Mutating a nanobody against a Frankiales DUF5926 domain-containing protein

The target was a DUF5926 domain-containing protein from Frankiales, possibly a single domain of it: MTSAYWCRMKERTHLRWVLPEAEDELLDALARLSVDRGLGLGPETRYVGSFRAHGLLVPVWDAPLDREAEAMEEPAVALRARLDEALATDQPLTAEQRRARSGLLSRQLTLN

The starting nanobody, numbered sequentially along its chain, was: EVQLVESGGGLVQAGGSLRLSCVASGITISGRSLAWYRQPPGNERDWVATIARRTTAYADSVKGRFTVSRDNAKNTLYLQMNSLEPEDTATYYCWDYGTQIWGQGTLVTVSS

Predicted starting complex, target first:
């Protein structure tokens, strides 16, 4: 089971997913997915940014306020599979992927 | 304009098979992440399957019975549905992660 945390925010619900991969590997993989249009969790969800906790990068997605955590379990399985594929490649990032990586890195979230 | 058009639905006896198609225009599906969803009568849309560049993932309720695939030359996504059960009765939709566009759906009715 993944270490995913479902947080209700004022206007949206956030999924915060603590992933075991090192930050640089994770950012590379997320960049590959972004270019492939595969970074989302599903309809009406978006990658919104990341924060750091104990040296790990924690990506965050949003979803509608009324979306229950149970409904997101299977979409998370699909994302895990795409992430594993992206992590398995050993090719260098393309120029487009490097630009996507920089964009992802700049989307830091502040937790309160 | 981006369009996704599903077809292949119909009435089938329990235990039977159907193959659904989703023809895309306005995007090239090669390498993209796309998904099948279904909406049972009176319910919300549920995730069924996702295909990414080299990886597929399935909801638990359909594993081993359904197979998602694509034909890049025809720009078409498929869902092969075997061993159909009455609980599979739903309108089936394809959905593109990148554009977030839905098709119009194709109705599958599985009778006992």
């Amino acid at each position: 089971m993944t270490s995913a945390y479902w947080c209700r925010m004022k206007e949206r619900t956030h999924l915060r997913w603590v992933l075991p991969e090192a930050e640089d590997e994770l950012l590379d993989a997320l960049a590959r997915l972004s270019v492939d249009r595969g970074l989302g969790l599903g309809p009406e969800t978006r990658y919104v940014g990341s924060f750091r906790a104990h040296g790990l990068l924690v990506p965050v997605w949003d979803a509608p306020l009324d979306r229950e955590a149970e409904a997101m379990e299977e979409p998370a399985v699909a994302l895990r599979a795409r992430l594993d594929e992206a992590l398995a490649t050993d090719q260098p990032l393309t120029a487009e992927q490097r630009r996507a990586r920089s964009g992802l890195l700049s989307r830091q979230l502040t937790l309160n | 304009e981006v369009q996704l058009v599903e077809s292949g639905g119909g009435l089938v006896q329990a235990g039977g098979s159907l193959r659904l198609s989703c023809v895309a225009s306005g995007i090239t599906i090669s390498g993209r992440s796309l998904a099948w969803y279904r909406q049972p009568p009176g319910n919300e849309r549920d995730w069924v399957a996702t295909i990414a560049r080299r990886t597929t993932a399935y909801a638990d309720s359909v594993k081993g019975r359904f197979t998602v695939s694509r034909d890049n030359a025809k720009n078409t996504l498929y869902l092969q549905m075997n061993s159909l059960e009455p609980e599979d009765t739903a309108t089936y939709y394809c959905w593109d992660y990148g554009t977030q566009i839905w098709g119009q759906g194709t109705l599958v009715t599985v009778s006992s």

All structures and binding outcomes here were predicted by computation, and none was measured in an experiment.

The first trial made the mutation Q100E in CDR3, where the binder's glutamine hydrogen-bonded to the backbone of target E44 and T45. The variant was predicted to bind much more weakly than the starting design, and no reliable binding pose emerged. Glutamate lacks glutamine's hydrogen-bond donor and brings negative charge toward target E44, either of which could explain the loss.

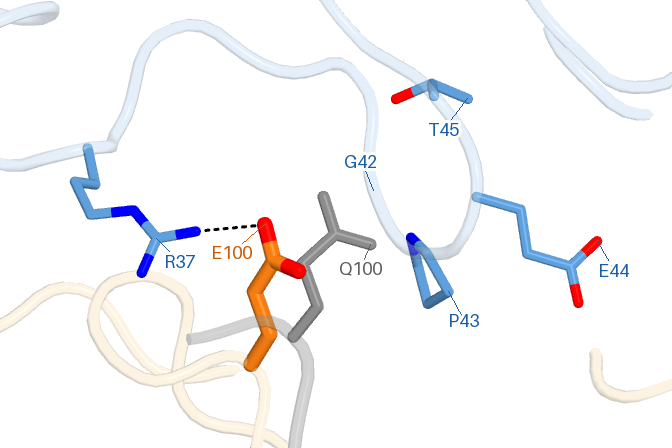
Q100E near target P43, E44 and T45, with the old side chain gray, the new one orange and target residues blue. These views use one predicted model apiece and draw its polar contacts as dashes; the description keeps to bonds found in a majority of the models.

Trial 2 introduced G98L at a CDR3 glycine that only grazed target R37. Predicted affinity was lower, and the binder could not be placed with confidence. Leucine may have crowded the site or restricted a backbone shape that glycine allowed.

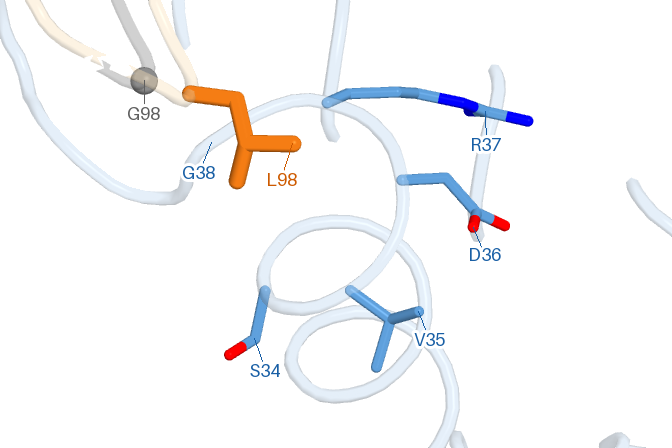
G98L beside target D36, R37 and G38.

In trial 3, Y97G removed a CDR3 tyrosine that lay against target G40 and R82 and hydrogen-bonded to R82. The mutation was predicted to be severely damaging. With no dependable pose left, the inference was that the ring and its polar contact helped anchor the loop.

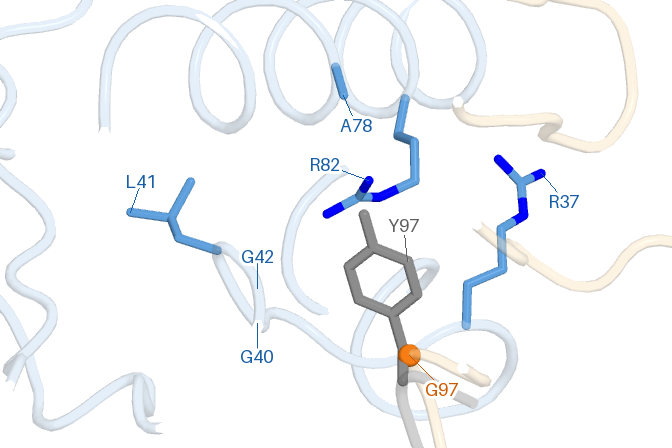
Y97G with target G40 and R82.

Trial 4 combined G98T+Q100H, replacing the glycine near target R37 and the glutamine bonded to the backbone of target E44 and T45. The pair ranked far lower and gave no convincing complex. Both positions had already proved sensitive, so neither mutation could be singled out.

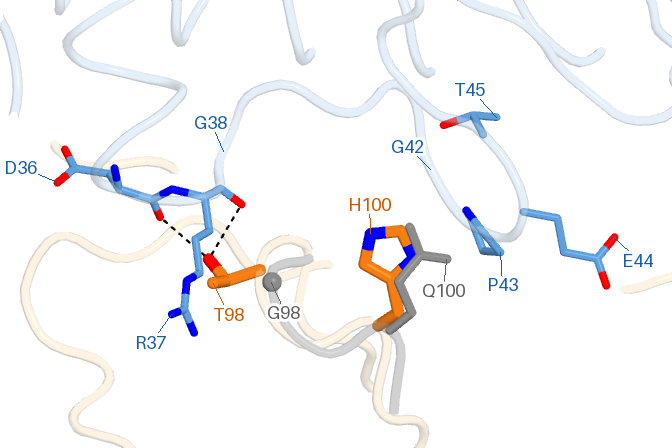
G98T+Q100H with target R37, E44 and T45.

Trial 5 tested R32K+T55V. In CDR1, R32 rested against target R37 despite their like charges, while T55 in CDR2 touched target A81 and E85 and hydrogen-bonded to E85. This design was predicted to bind more tightly and became the current lead. K32, still near R37, hydrogen-bonded to the backbone of target V35 and contacted target D36. V55 lay against target A81, R82 and E85, and binder R54 traded its backbone hydrogen bond to E85 for a salt bridge. Lysine may have fitted the target loop better, or valine the helix surface, but their contributions were not separated.

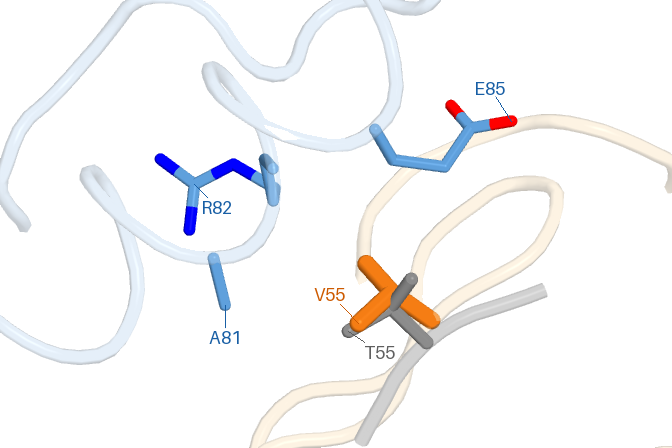
T55V against target A81, R82 and E85.

In trial 6, D96E lengthened a CDR3 aspartate that was in slight contact with target R37. The result was expected to be a much weaker binder than the current lead. E96 found no lasting partner, K32 lost its contacts with target V35 and D36, and binder S33 lost a backbone-to-backbone hydrogen bond with D36. Since the charge was unchanged, the extra length probably disturbed the fit of neighboring CDR1.

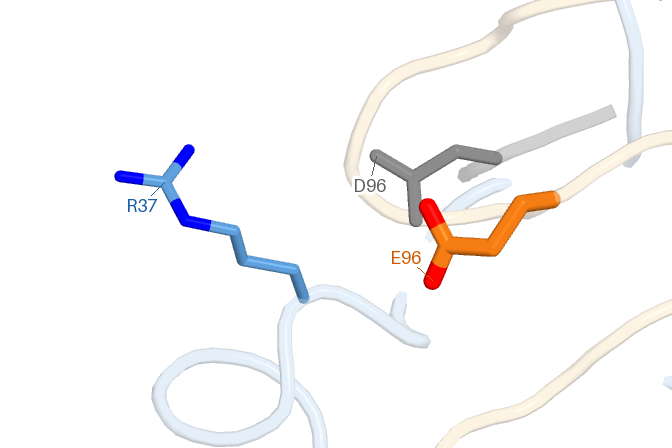
D96E beside target R37.

Trial 7 paired T28L+A59V. T28 in CDR1 had no persistent target contact, and A59 in CDR2 brushed target E74. Predicted affinity was far lower, with no trustworthy pose. Such sparse original contacts did not explain the drop, which could have come from either mutation.

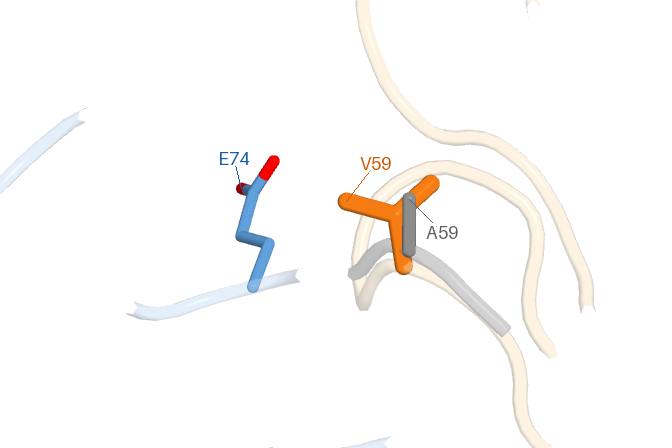
A59V near target E74.

Trial 8 made G31R+G98L, replacing glycines in CDR1 and CDR3 that lightly touched target D36 and R37, respectively. The variant ranked far below the current lead, and its placement was uncertain. G98L had been unfavorable alone in the starting design, so the effect of the arginine remained unknown.

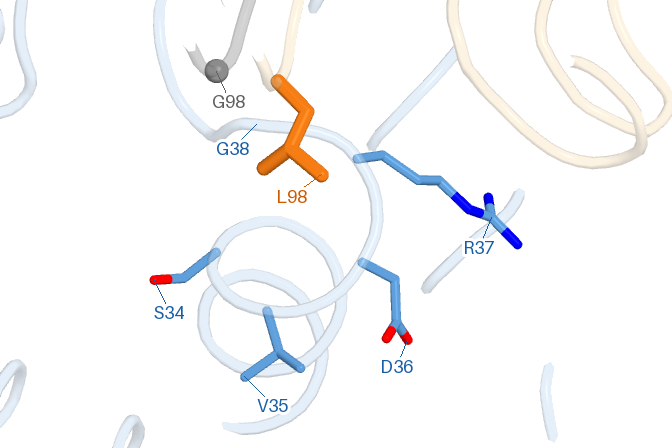
G98L with target D36, R37 and G38.

In trial 9, L34M changed a CDR1 residue that made no consistent contact with the target. The mutation was predicted to be advantageous and joined K32 and V55 in the current lead. M34 also stayed clear of the target, but the backbone of binder T28 gained a hydrogen bond to target R37. Methionine may have acted indirectly, adjusting the packing beneath CDR1.

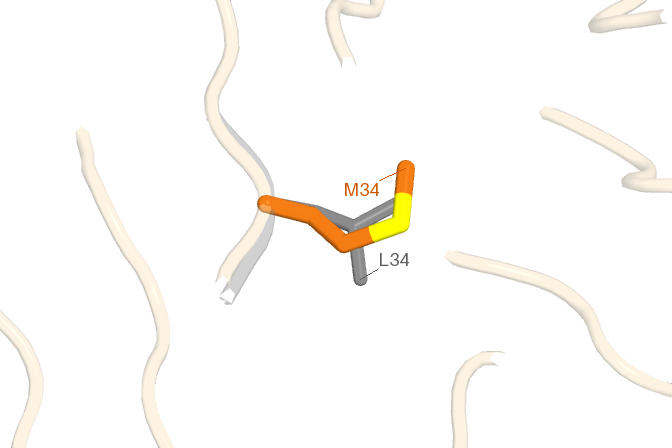
L34M, with no target residue close enough to be drawn.

Trial 10 introduced I27E+S33P in CDR1, where I27 grazed target R37 and S33 shared a backbone hydrogen bond with target D36. The design was predicted to bind far more weakly, and no credible pose was found. Proline has no backbone NH to donate and constrains a loop, although putting a charge at position 27 could also have been responsible.

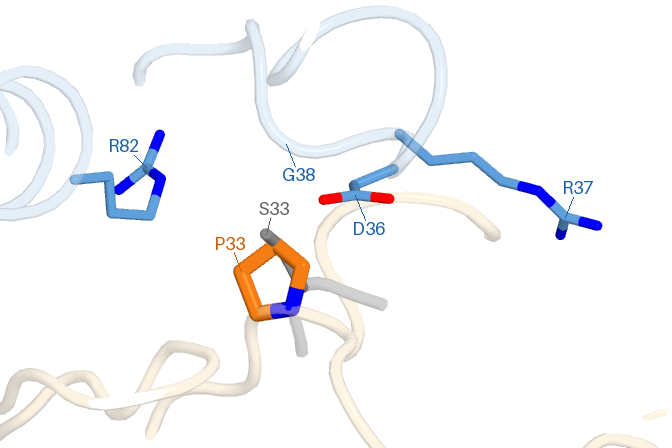
S33P beside target D36, R37 and G38.

In trial 11, K32E reversed the charge of the lysine that bonded to the backbone of target V35 and lay against D36 and R37. Predicted affinity was lower. E32 formed a salt bridge with R37, but the lysine's bond to V35 was gone, as were the backbone bonds from binder T28 and S33 and the contact of V55 with target R82. The new charge pair apparently did not repay that disruption, and nearby target D36 may have repelled the glutamate.

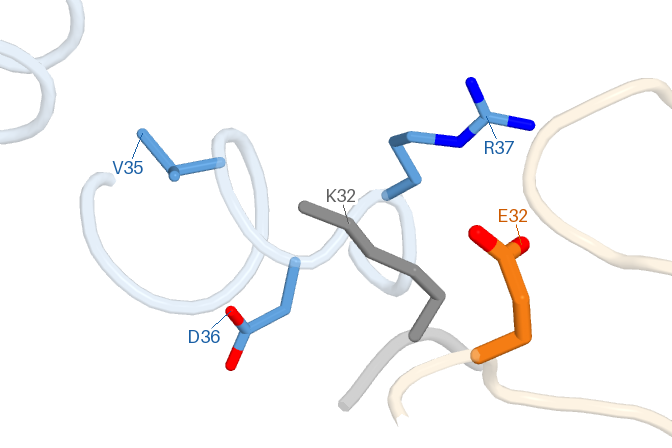
K32E with target V35, D36 and R37.

Trial 12 made A57S at a CDR2 alanine resting on target A78. The variant was expected to be a stronger binder and became the current lead, carrying K32, M34, V55 and S57. Serine kept the A78 contact, while the backbones of binder R54 and V55 gained hydrogen bonds to target E85 and R54 packed less against it. The hydroxyl had no evident target partner, so the benefit may have come from a small shift in CDR2.

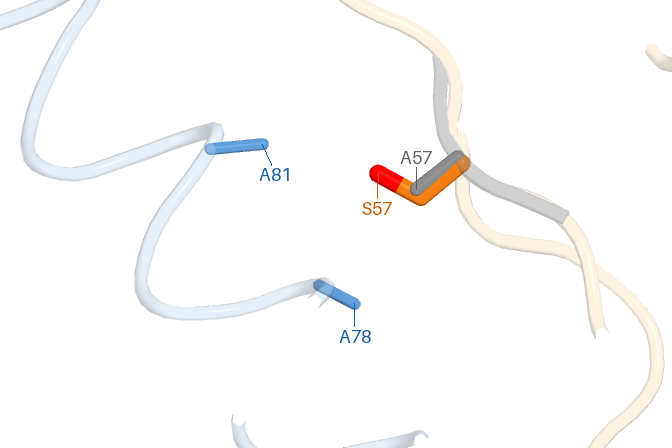
A57S near target A78 and A81.

Trial 13 tested K32R+T50S, exchanging the lysine that contacted target V35, D36 and R37 and shortening a CDR2 threonine at the edge of target A78 and R82. The pair was predicted to be tolerated, with little change, and was not carried forward. S50 kept its marginal contacts. R32 lay against R37 without the V35 bond, and R37 lost both its hydrogen bond to binder T28 and a salt bridge that binder D96 made in the current lead. Those contacts were apparently dispensable in this combination, suggesting that either basic residue could serve at position 32.

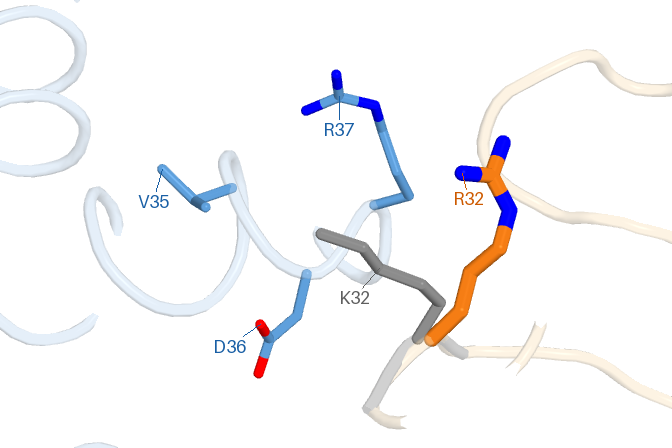
K32R with target V35, D36 and R37.

In trial 14, G98K placed a lysine at the glycine bordering target R37. It was predicted to bind much more weakly. K98 pressed against R37, while T28 lost its bond to that arginine and K32 lost its contacts with target V35 and D36. New contacts from binder T50 to target A78 and binder R53 to target E85 did not compensate. Charge repulsion may have contributed, but the earlier result with leucine suggested a more general need for glycine's small size or flexibility.

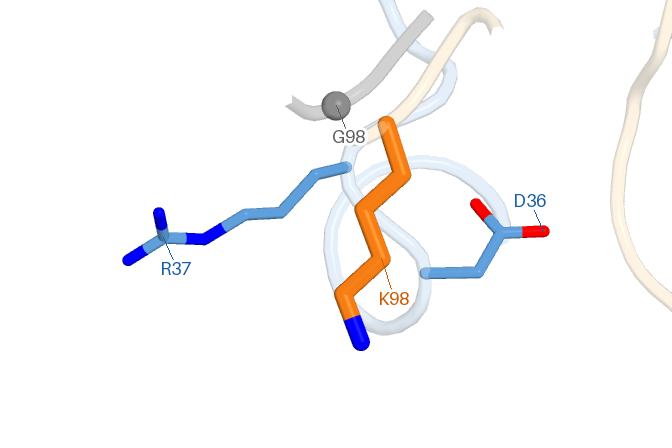
G98K beside target D36 and R37.

Trial 15 combined T28I+S33P, altering CDR1 residues whose backbones bonded to target R37 and D36, respectively. The design ranked far lower. I28 had no stable contact, and P33 lay against target D36 and G38 without the hydrogen bond. Binder G98 gained a backbone bond to R37, but K32 and D96 lost their hold on that residue, and V55 left target R82. Proline was again a plausible cause, though it was never tested alone.

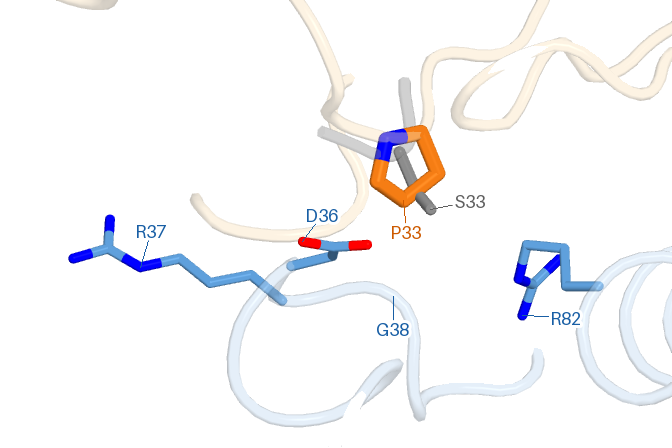
S33P with target D36, R37 and G38.

In trial 16, T28S trimmed the threonine whose backbone bonded to target R37. Predicted affinity was essentially unchanged, and the current lead was retained. Serine preserved the bond, as might be expected for a contact that did not use threonine's methyl group.

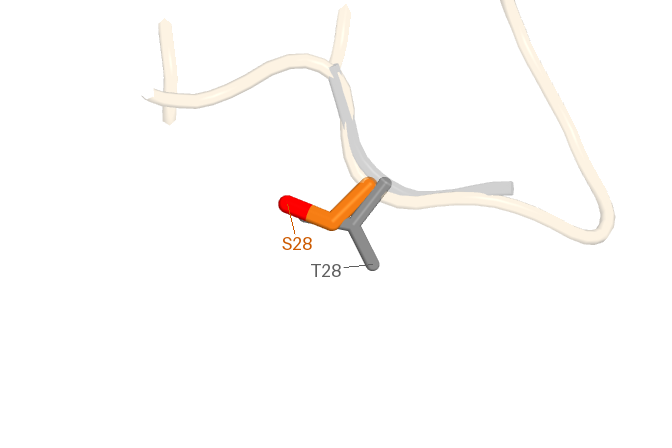
T28S, with no target residue near enough to be shown.

Trial 17 made W95I, replacing a CDR3 tryptophan that covered target G42 and P43. The mutation was predicted to be highly damaging and left no well-defined pose. Isoleucine is hydrophobic too, but probably could not reproduce the broad, flat surface that the ring offered this loop.

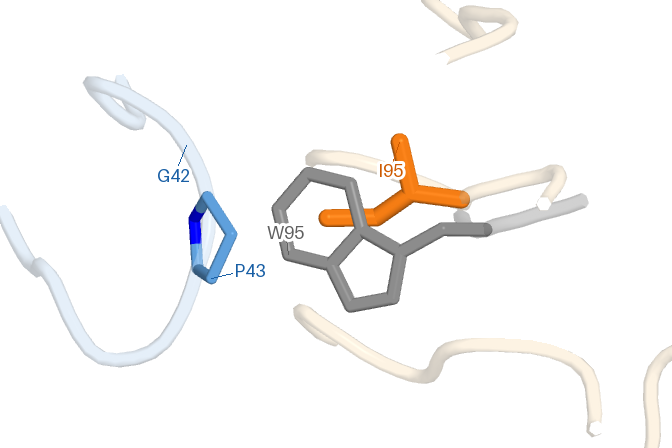
W95I against target G42 and P43.

The best design overall carried R32K+L34M+T55V+A57S. It ranked far higher than the starting nanobody, although confidence in its predicted interface was only moderate. Its sequence was: EVQLVESGGGLVQAGGSLRLSCVASGITISGKSMAWYRQPPGNERDWVATIARRVTSYADSVKGRFTVSRDNAKNTLYLQMNSLEPEDTATYYCWDYGTQIWGQGTLVTVSS

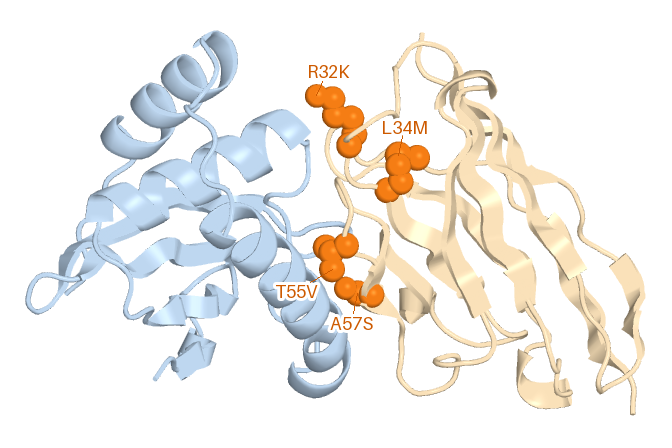
The final complex, with the target pale blue, the binder pale orange and the mutated side chains as orange spheres.

Against this target, the predictions favor a CDR3 with large aromatic residues at W95, over target G42 and P43, and at Y97, against target G40 and R82. They also favor the short acid D96 near target R37, glycine at 98, and the neutral amide Q100 for the backbone of target E44 and T45. In CDR1, the preferred arrangement has a basic residue at 32, a backbone at 33 free to bond with target D36, threonine or serine at 28, and methionine at 34 in support. In CDR2, it has small residues, V55 and S57, on the target helix spanning A78 to E85, with binder R53 and R54 forming salt bridges to target D36 and E85. Those arginines went untested, as did the framework contacts of binder Y37 and W102 with target P43 and of binder W47 and D60 around target E74.

The predictions argue against removing the CDR3 aromatics, lengthening D96, adding a side chain at 98 or placing an acid at 32 or 100, and less certainly against proline at 33. Conservative changes in CDR1 and CDR2 fared best, while every variant that altered CDR3 ranked lower.